The surface our antibody covers is a patch of strands and loops on the molybdopterin synthase sulfur carrier subunit, where aromatic side chains lie among charged ones. Every structure and every change in binding here comes from computation, not from experiment.

Here is the target: MTLFVKFFALSRQAAGTRYLEIRLPEDATAALLMEILGERFPKLRSLSPTLKLAVNWEYADPETILRDGDEVAVIPPVAGG

And here is the starting antibody Fv: VH: QVQLVQSGAEVKKPGSSVKVSCKASGGTFRSPVFSWVRQAPGQGLEWMGWIAAKLGLENYAQKFQGRVIITADESSNTAYMELNSLKSEDTAVYYCAKGLRLGGRSPDDPSPIDMAIWGQGTMVTVSS VL: DIVLTQTPLSLPVSLGDQASISCRSSQSHLDRYSSRNLHWYLQKPGQSPKLLIYKVSNRFSGVPDRFSGSGSGTDFTLKISRVEAEDLGVYFCSQTPPGDSITFGAGTKLELK

Predicted complex (target, then binder):
Amino acid sequence: MTLFVKFFALSRQAAGTRYLEIRLPEDATAALLMEILGERFPKLRSLSPTLKLAVNWEYADPETILRDGDEVAVIPPVAGG
Amino acid sequence: QVQLVQSGAEVKKPGSSVKVSCKASGGTFRSPVFSWVRQAPGQGLEWMGWIAAKLGLENYAQKFQGRVIITADESSNTAYMELNSLKSEDTAVYYCAKGLRLGGRSPDDPSPIDMAIWGQGTMVTVSS
Amino acid sequence: DIVLTQTPLSLPVSLGDQASISCRSSQSHLDRYSSRNLHWYLQKPGQSPKLLIYKVSNRFSGVPDRFSGSGSGTDFTLKISRVEAEDLGVYFCSQTPPGDSITFGAGTKLELK
């Protein structure tokens, strides 16, 4: 399945890009996506305890099942966090 | 039946600031995103920025970076746009717009819709 | 930056005509996110813009089925099968690239001959 990943502020700086189109196995979770993003972008891994994902503009739990065409925002930590 | 109601028209002097409000009411499906778009007399539409306060996200058009401040009050479902250091070329109608999510059309397609509902517009005139 | 070029800028019609409006994106290799996020708006005289078509081809609530959208890649079209008086006004396309900086076309004025 194909996902559209968007990066903002600190997550954009850490990823070095605004956007990533990525393919994952069907029924991949938000947790799996975050793990894979940390492997692709080492600077994101250093932030990962404080990063959150929003799927289609709603915060997602780590166990949230992703679907083809989902838009995923990598929400940076609040300043000082 | 989502409605956006904006504050009234304003006349401003160059160098001053304006703050326009946009209150959303009604409806059962709501995106957290408020957008601001302006239209100078006889001209097209120009995007200024958006805010998604629940997610702590915002984005401004580069042209307005440093002059525009977009905020939102989630408790009153109201967004605000403040434009500073006004010039005569800032004379325009300022629109707010709100996204919707249409999960009801397809339970498996929760994709958000940008700028689905628009306010009535607020005329801001900047003259000496 | 994406530039959206609308043609024609003015489209004179008689009531009952079919109308066709084009929107072309300046990028020659448009990613799937941008191609998916193309929308059409109508602004009637003295009114705010209203959403007609979202995500290329989907009619928004309350929009008559005489309106249809199509396209892919960089080329998109809005068609009106039978123009009615209430359809007169300025049509804008918009596109949202992954950077989330929204772009509008310059508009196409649909007006009576």

H: and L: mark the heavy and light chains, numbered sequentially along each, and residues without a prefix are the target's. At the outset, the heavy chain surrounds W57 with H:P32, H:V33, H:W50, H:A52, H:L55 and H:P112. The light chain covers F4, K6 and Y19 and forms salt bridges to E21 and E71. Each design is built on, and compared with, the best so far, which we'll call the working design.

Under H:A52V, in CDR-H2, predicted affinity holds steady. Valine packs on W57 as alanine does, so the extra bulk seems tolerated but unrewarded. We keep alanine.

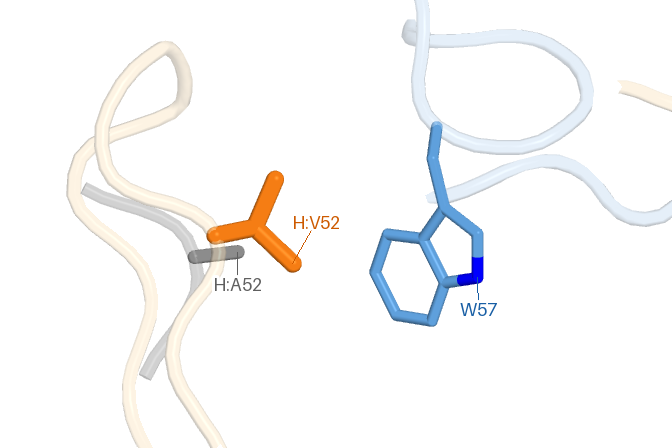
H:A52V beside W57, with the old side chain gray, the new one orange and target residues blue, as in all the close-ups. Only one of the repeated predictions is pictured each time, with dashes for its possible hydrogen bonds; only those that persist from model to model count as bonds in the text.

With H:L55T, H:L57A and H:P112V, the modelled binder holds the target far less firmly. No reliable pose emerges, so we have no new contacts to read. The original leucines cover A54, W57, Y59, F8 and I75, and shrinking both plausibly strips away too much hydrophobic surface, although the proline's loss could matter too.

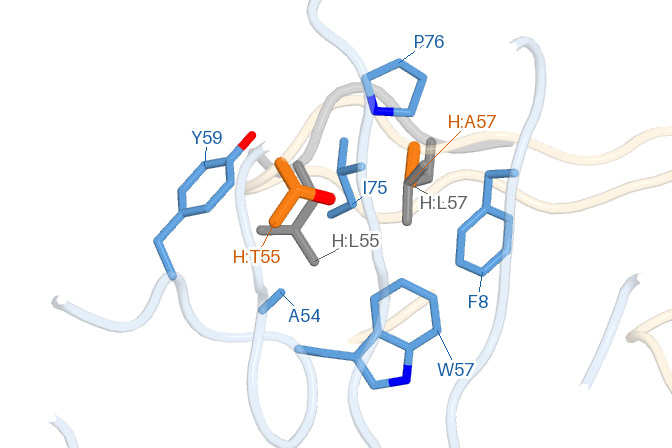
H:L55T and H:L57A, with F8, A54, W57, Y59 and I75.

After H:P107S, in CDR-H3, predicted binding is better, and this becomes the working design. Neither residue makes steady contact. Elsewhere, H:I113 and L:D100 gain packing on W57 and H:L55 reaches I75, while L:K55 loses its salt bridge to E71. Perhaps removing the proline lets the loop settle differently.

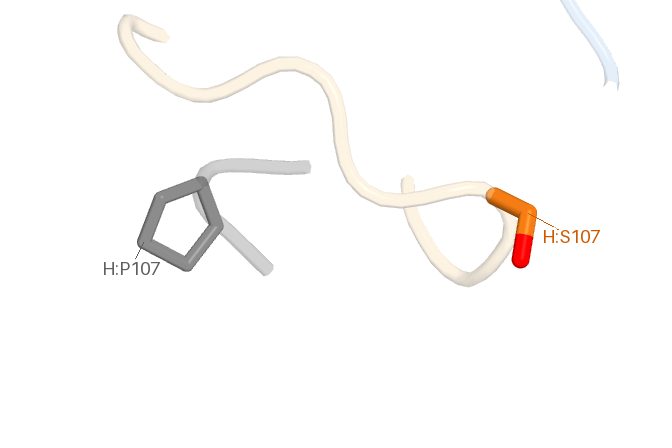
H:P107S, with the old binder overlaid on the new pose and no target residue near enough to draw.

For H:R105S, H:S111N and L:D100E, the computed call is far worse. Serine gives up the arginine's salt bridge to D70 and hydrogen bond to the I65 backbone. H:N111 gains a hydrogen bond to E71, and L:E100 still pairs with K6 but brings its negative charge close to E71. Either the lost arginine or that repulsion might be responsible.

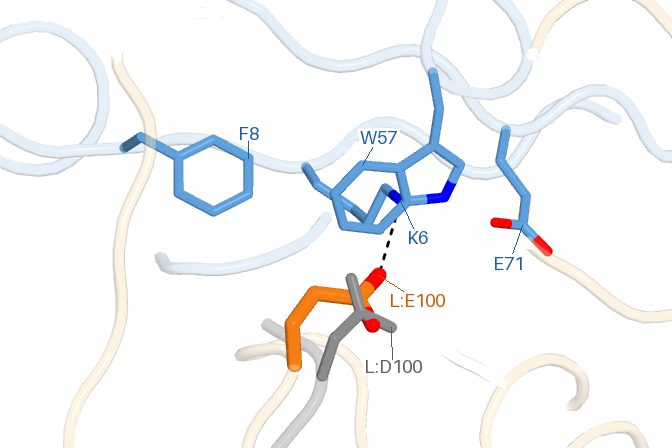
L:D100E, with K6, F8, W57 and E71.

Adding H:L57T, H:R101M and H:I113Y should make binding much weaker. Threonine keeps F8 and hydrogen-bonds to R12 but loses I75, and methionine trades the E58 salt bridge for packing on W57. Tyrosine also packs on W57, yet the pose shifts and H:W50 and H:A52 leave that ring, which suggests crowding.

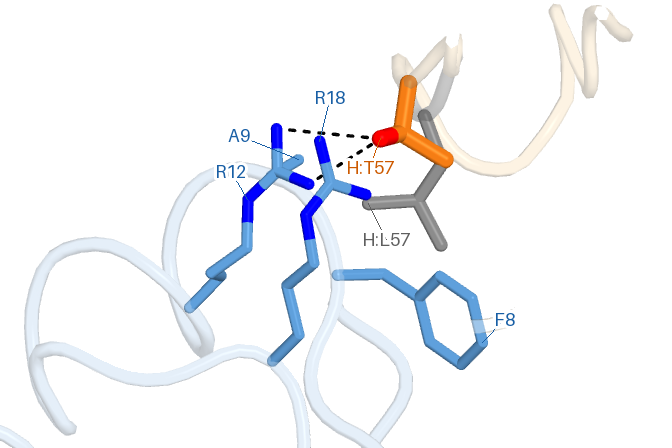
H:L57T, with F8, R12 and R18, and the old binder overlaid on the new pose.

Under H:I113A, L:Y33F and L:G99Y, predicted affinity goes up, and we carry all three forward. In CDR-L3, glycine only grazes the target, whereas tyrosine packs among K6, F8, W57, E71, V72 and A73 and hydrogen-bonds to the backbones of W57 and E71. In CDR-L1, phenylalanine gives up the hydrogen bonds to K6 and E71 and settles on T2, L3, F4, E21 and G69. Alanine still touches W57. Filling the space at L:99 is a tempting explanation, but these substitutions arrive together.

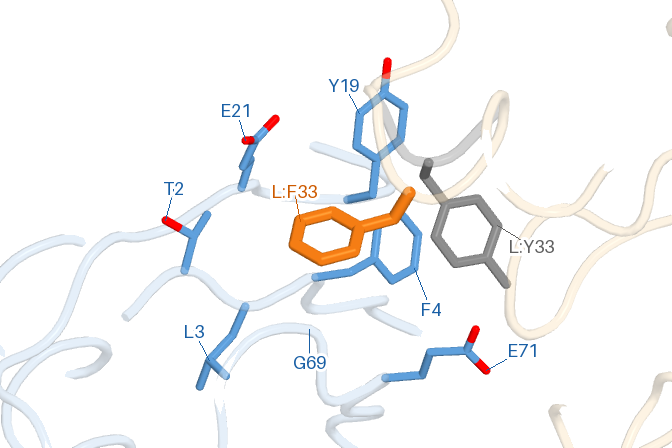
L:Y33F, with T2, L3, F4, Y19, E21, G69 and E71.

With L:F33M, L:S34D and L:N37D, the modelled grip is less firm. Methionine keeps F4 but otherwise moves to K6 and Y19. Neither aspartate makes steady contact, and the hydrogen bond from L:N37 to E71 disappears. Added negative charge probably suits that glutamate's neighborhood poorly.

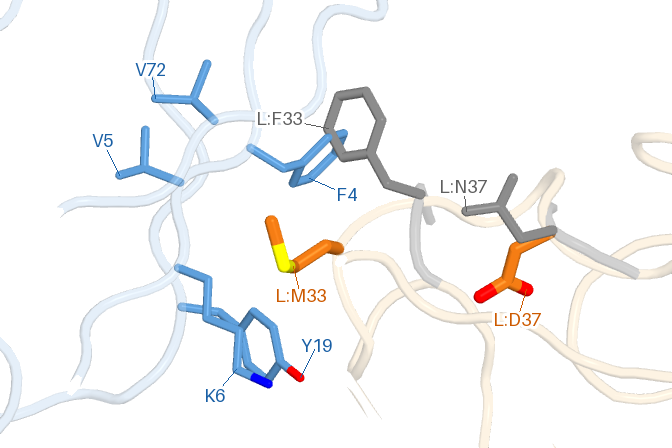
L:F33M and L:N37D, with F4, K6 and Y19, and the old binder overlaid on the new pose.

Binding after H:V33M, L:H29V and L:Y99I is predicted to be far worse than the working design's. Methionine stays on W57, and L:29 has no steady contact either way. The pose shifts, and isoleucine touches only R18, with none of the tyrosine's backbone hydrogen bonds. H:A52 and H:A113 also lose W57, so the disruption spans both chains.

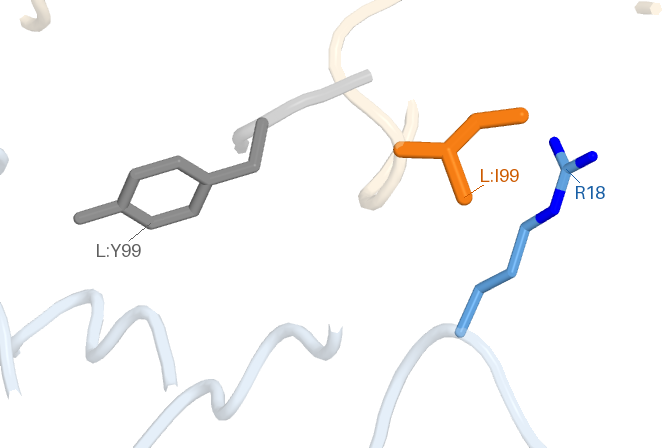
L:Y99I beside R18, with the old binder overlaid on the new pose.

For L:P97N alone, the computed call is worse. Neither residue has a steady partner, but the pose moves. H:L55 loses a backbone hydrogen bond to Y59 and L:F33 leaves T2 and L3, while H:R105 regains D70. In this setting, the proline may help shape CDR-L3.

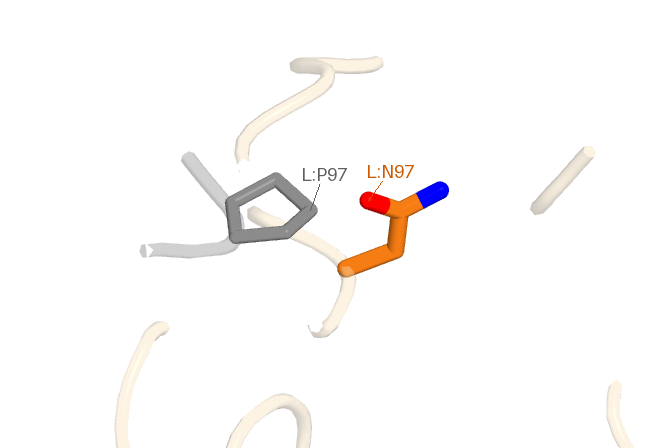
L:P97N, with no target residue near enough to draw.

Adding H:A52L, H:P112F and L:Y99W should make binding weaker. Tryptophan fills the tyrosine's site but lacks its hydrogen bond to the W57 backbone. Phenylalanine packs on W57 as proline does, while H:L52, H:L55 and H:A113 all lose that ring. This looks like too much bulk around one side chain.

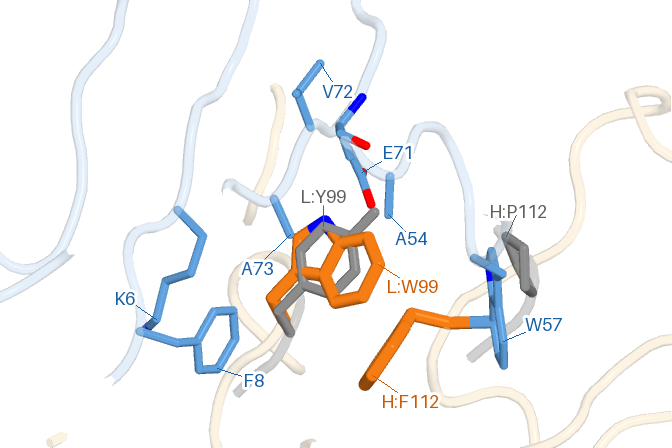
L:Y99W and H:P112F, with K6, F8, W57, E71, V72 and A73.

Under H:P32R, H:S107G and H:P112T, predicted affinity is about unchanged, so we leave them behind. The first two give up only glancing contacts, with W57 and with D68 and G69 respectively. Threonine takes over the packing on W57, suggesting that another compact residue can serve at H:112.

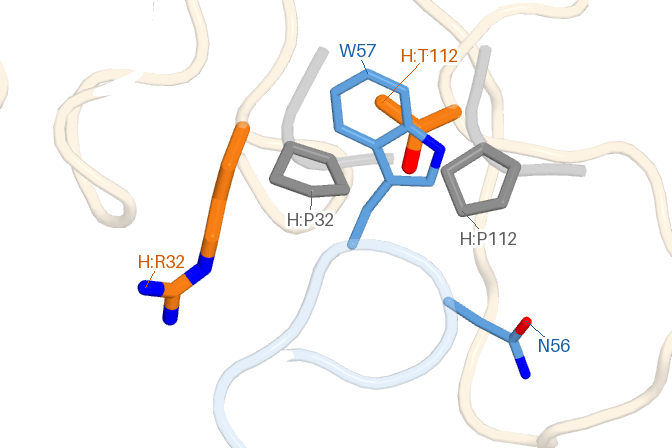
H:P112T and H:P32R, with N56 and W57.

With H:A53P, the modelled binder holds the target about as firmly. Neither residue at this CDR-H2 position makes steady contact, and alanine stays.

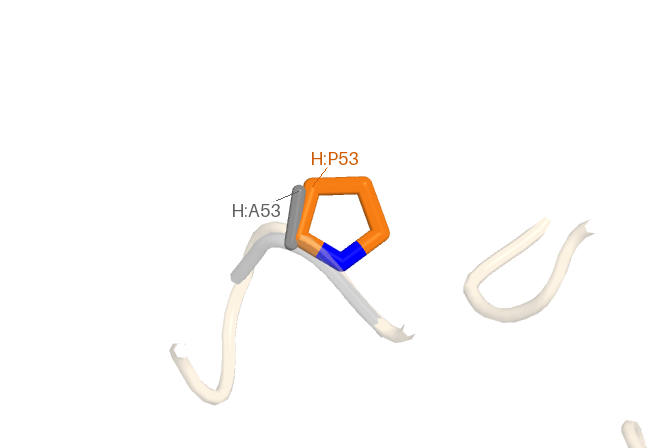
H:A53P, with no target residue near enough to draw.

After H:L55I, L:D31K and L:Y99H, predicted binding is far worse. Isoleucine preserves the leucine's contacts. Lysine removes a like-charge approach to E21, but loses the packing on F4 and only brushes Y19. The pose shifts and histidine ends up on R18, so the changes to the light chain are the likelier culprits.

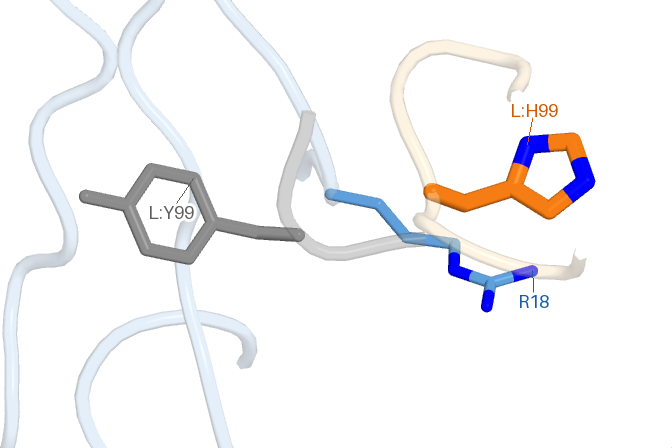
L:Y99H beside R18, with the old binder overlaid on the new pose.

For H:G103S, the computed call is no real difference. This CDR-H3 position has no steady contact before or after, and we keep glycine.

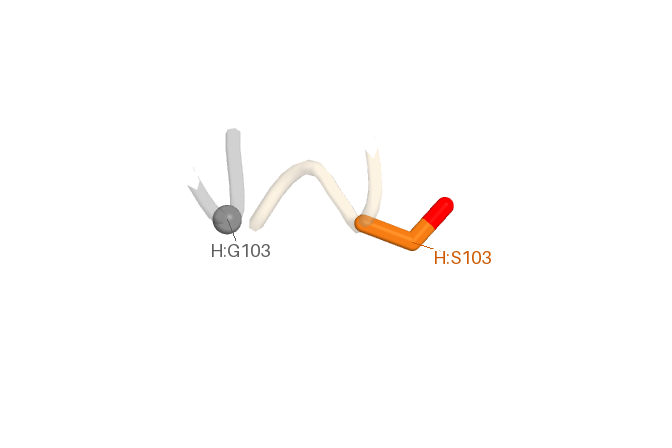
H:G103S, with no target residue near enough to draw.

Adding H:L57I, H:R101P and L:P98T should weaken binding. Isoleucine retains F8 and I75, but proline abandons the arginine's packing on E58. Threonine hydrogen-bonds to E71 and loses F4, while L:F33 slips off T2 and L3. The new polar contact apparently doesn't repay the lost packing.

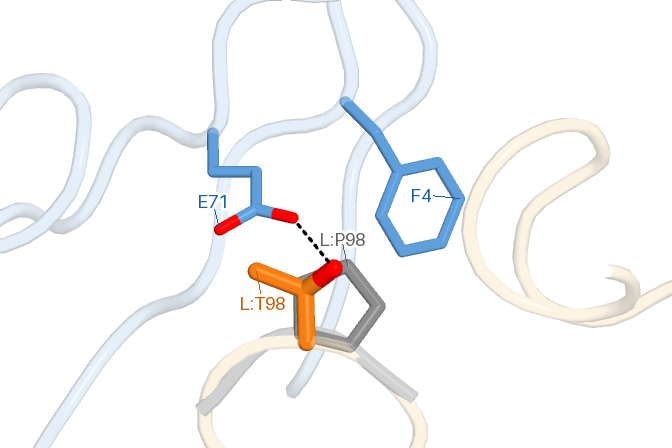
L:P98T, with F4 and E71.

Under L:F33H, predicted affinity goes down sharply. Histidine keeps F4 and hydrogen-bonds to E71, but leaves T2, L3, E21 and G69, and L:N37 loses its own bond to E71. Because this substitution stands alone, it is good evidence that the site prefers a larger, more hydrophobic ring.

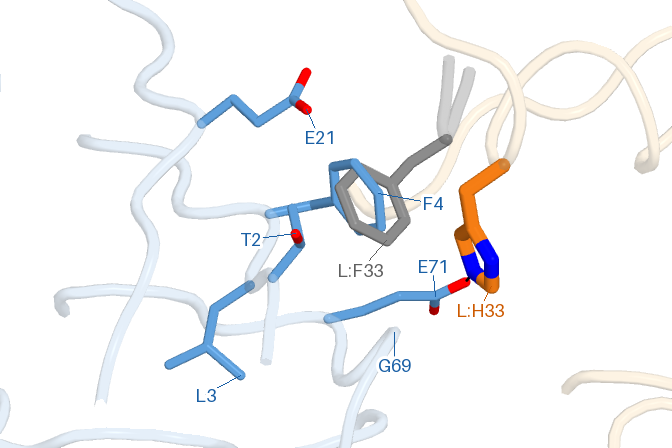
L:F33H, with T2, L3, F4, E21, G69 and E71.

With L:S34A, L:T96R and L:P97N, the modelled binder holds the target more firmly, and we keep all three. Where threonine has no steady contact, arginine forms a salt bridge to E71, despite lying near K6. The other two positions still have no steady partner. The pose shifts, bringing L:F33 onto K6 and E71 and leaving L:Y99 on R18 and Y19. Since L:P97N alone is predicted to hurt, its companions probably supply the gain, with the salt bridge the most visible candidate.

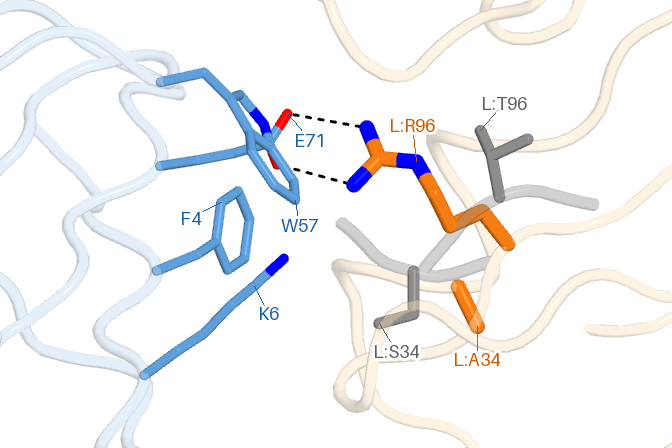
L:T96R and L:S34A, with F4, K6, W57 and E71.

That design is the best overall, with a confidently modelled interface and predicted binding far better than at the start. It carries H:P107S, H:I113A, L:Y33F, L:S34A, L:T96R, L:P97N and L:G99Y.

Here is its sequence: VH: QVQLVQSGAEVKKPGSSVKVSCKASGGTFRSPVFSWVRQAPGQGLEWMGWIAAKLGLENYAQKFQGRVIITADESSNTAYMELNSLKSEDTAVYYCAKGLRLGGRSSDDPSPADMAIWGQGTMVTVSS VL: DIVLTQTPLSLPVSLGDQASISCRSSQSHLDRFASRNLHWYLQKPGQSPKLLIYKVSNRFSGVPDRFSGSGSGTDFTLKISRVEAEDLGVYFCSQRNPYDSITFGAGTKLELK

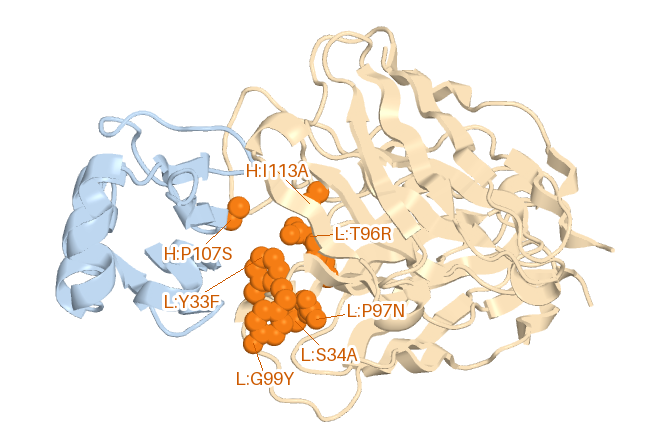
The final complex, with the target pale blue, the binder pale orange and side chains that differ from the start as orange spheres.

So what does this target want? The predictions favor a close, largely hydrophobic enclosure for W57, with H:V33 and H:W50 alongside compact residues at H:52, H:112 and H:113. They favor leucine-sized side chains at H:55 and H:57, covering A54, Y59, I75 and F8, and phenylalanine at L:33 against F4. Tyrosine is the best-supported choice at L:99, although it is only ever changed alongside other residues, and its partners depend on the pose.

Around that core, the favored design answers charge with charge: H:R101 with E58, H:R105 with D70, L:R32 with E21, L:R36 with D68, L:R96 with E71 and L:D100 with K6. The predictions argue against histidine at L:33 and, more tentatively, against extra bulk around W57, shrinking the CDR-H2 leucines and adding acids near E71. They also favor judging loop prolines in context, because replacing one can change the modelled fit for better or worse even when it has no steady contact with the target.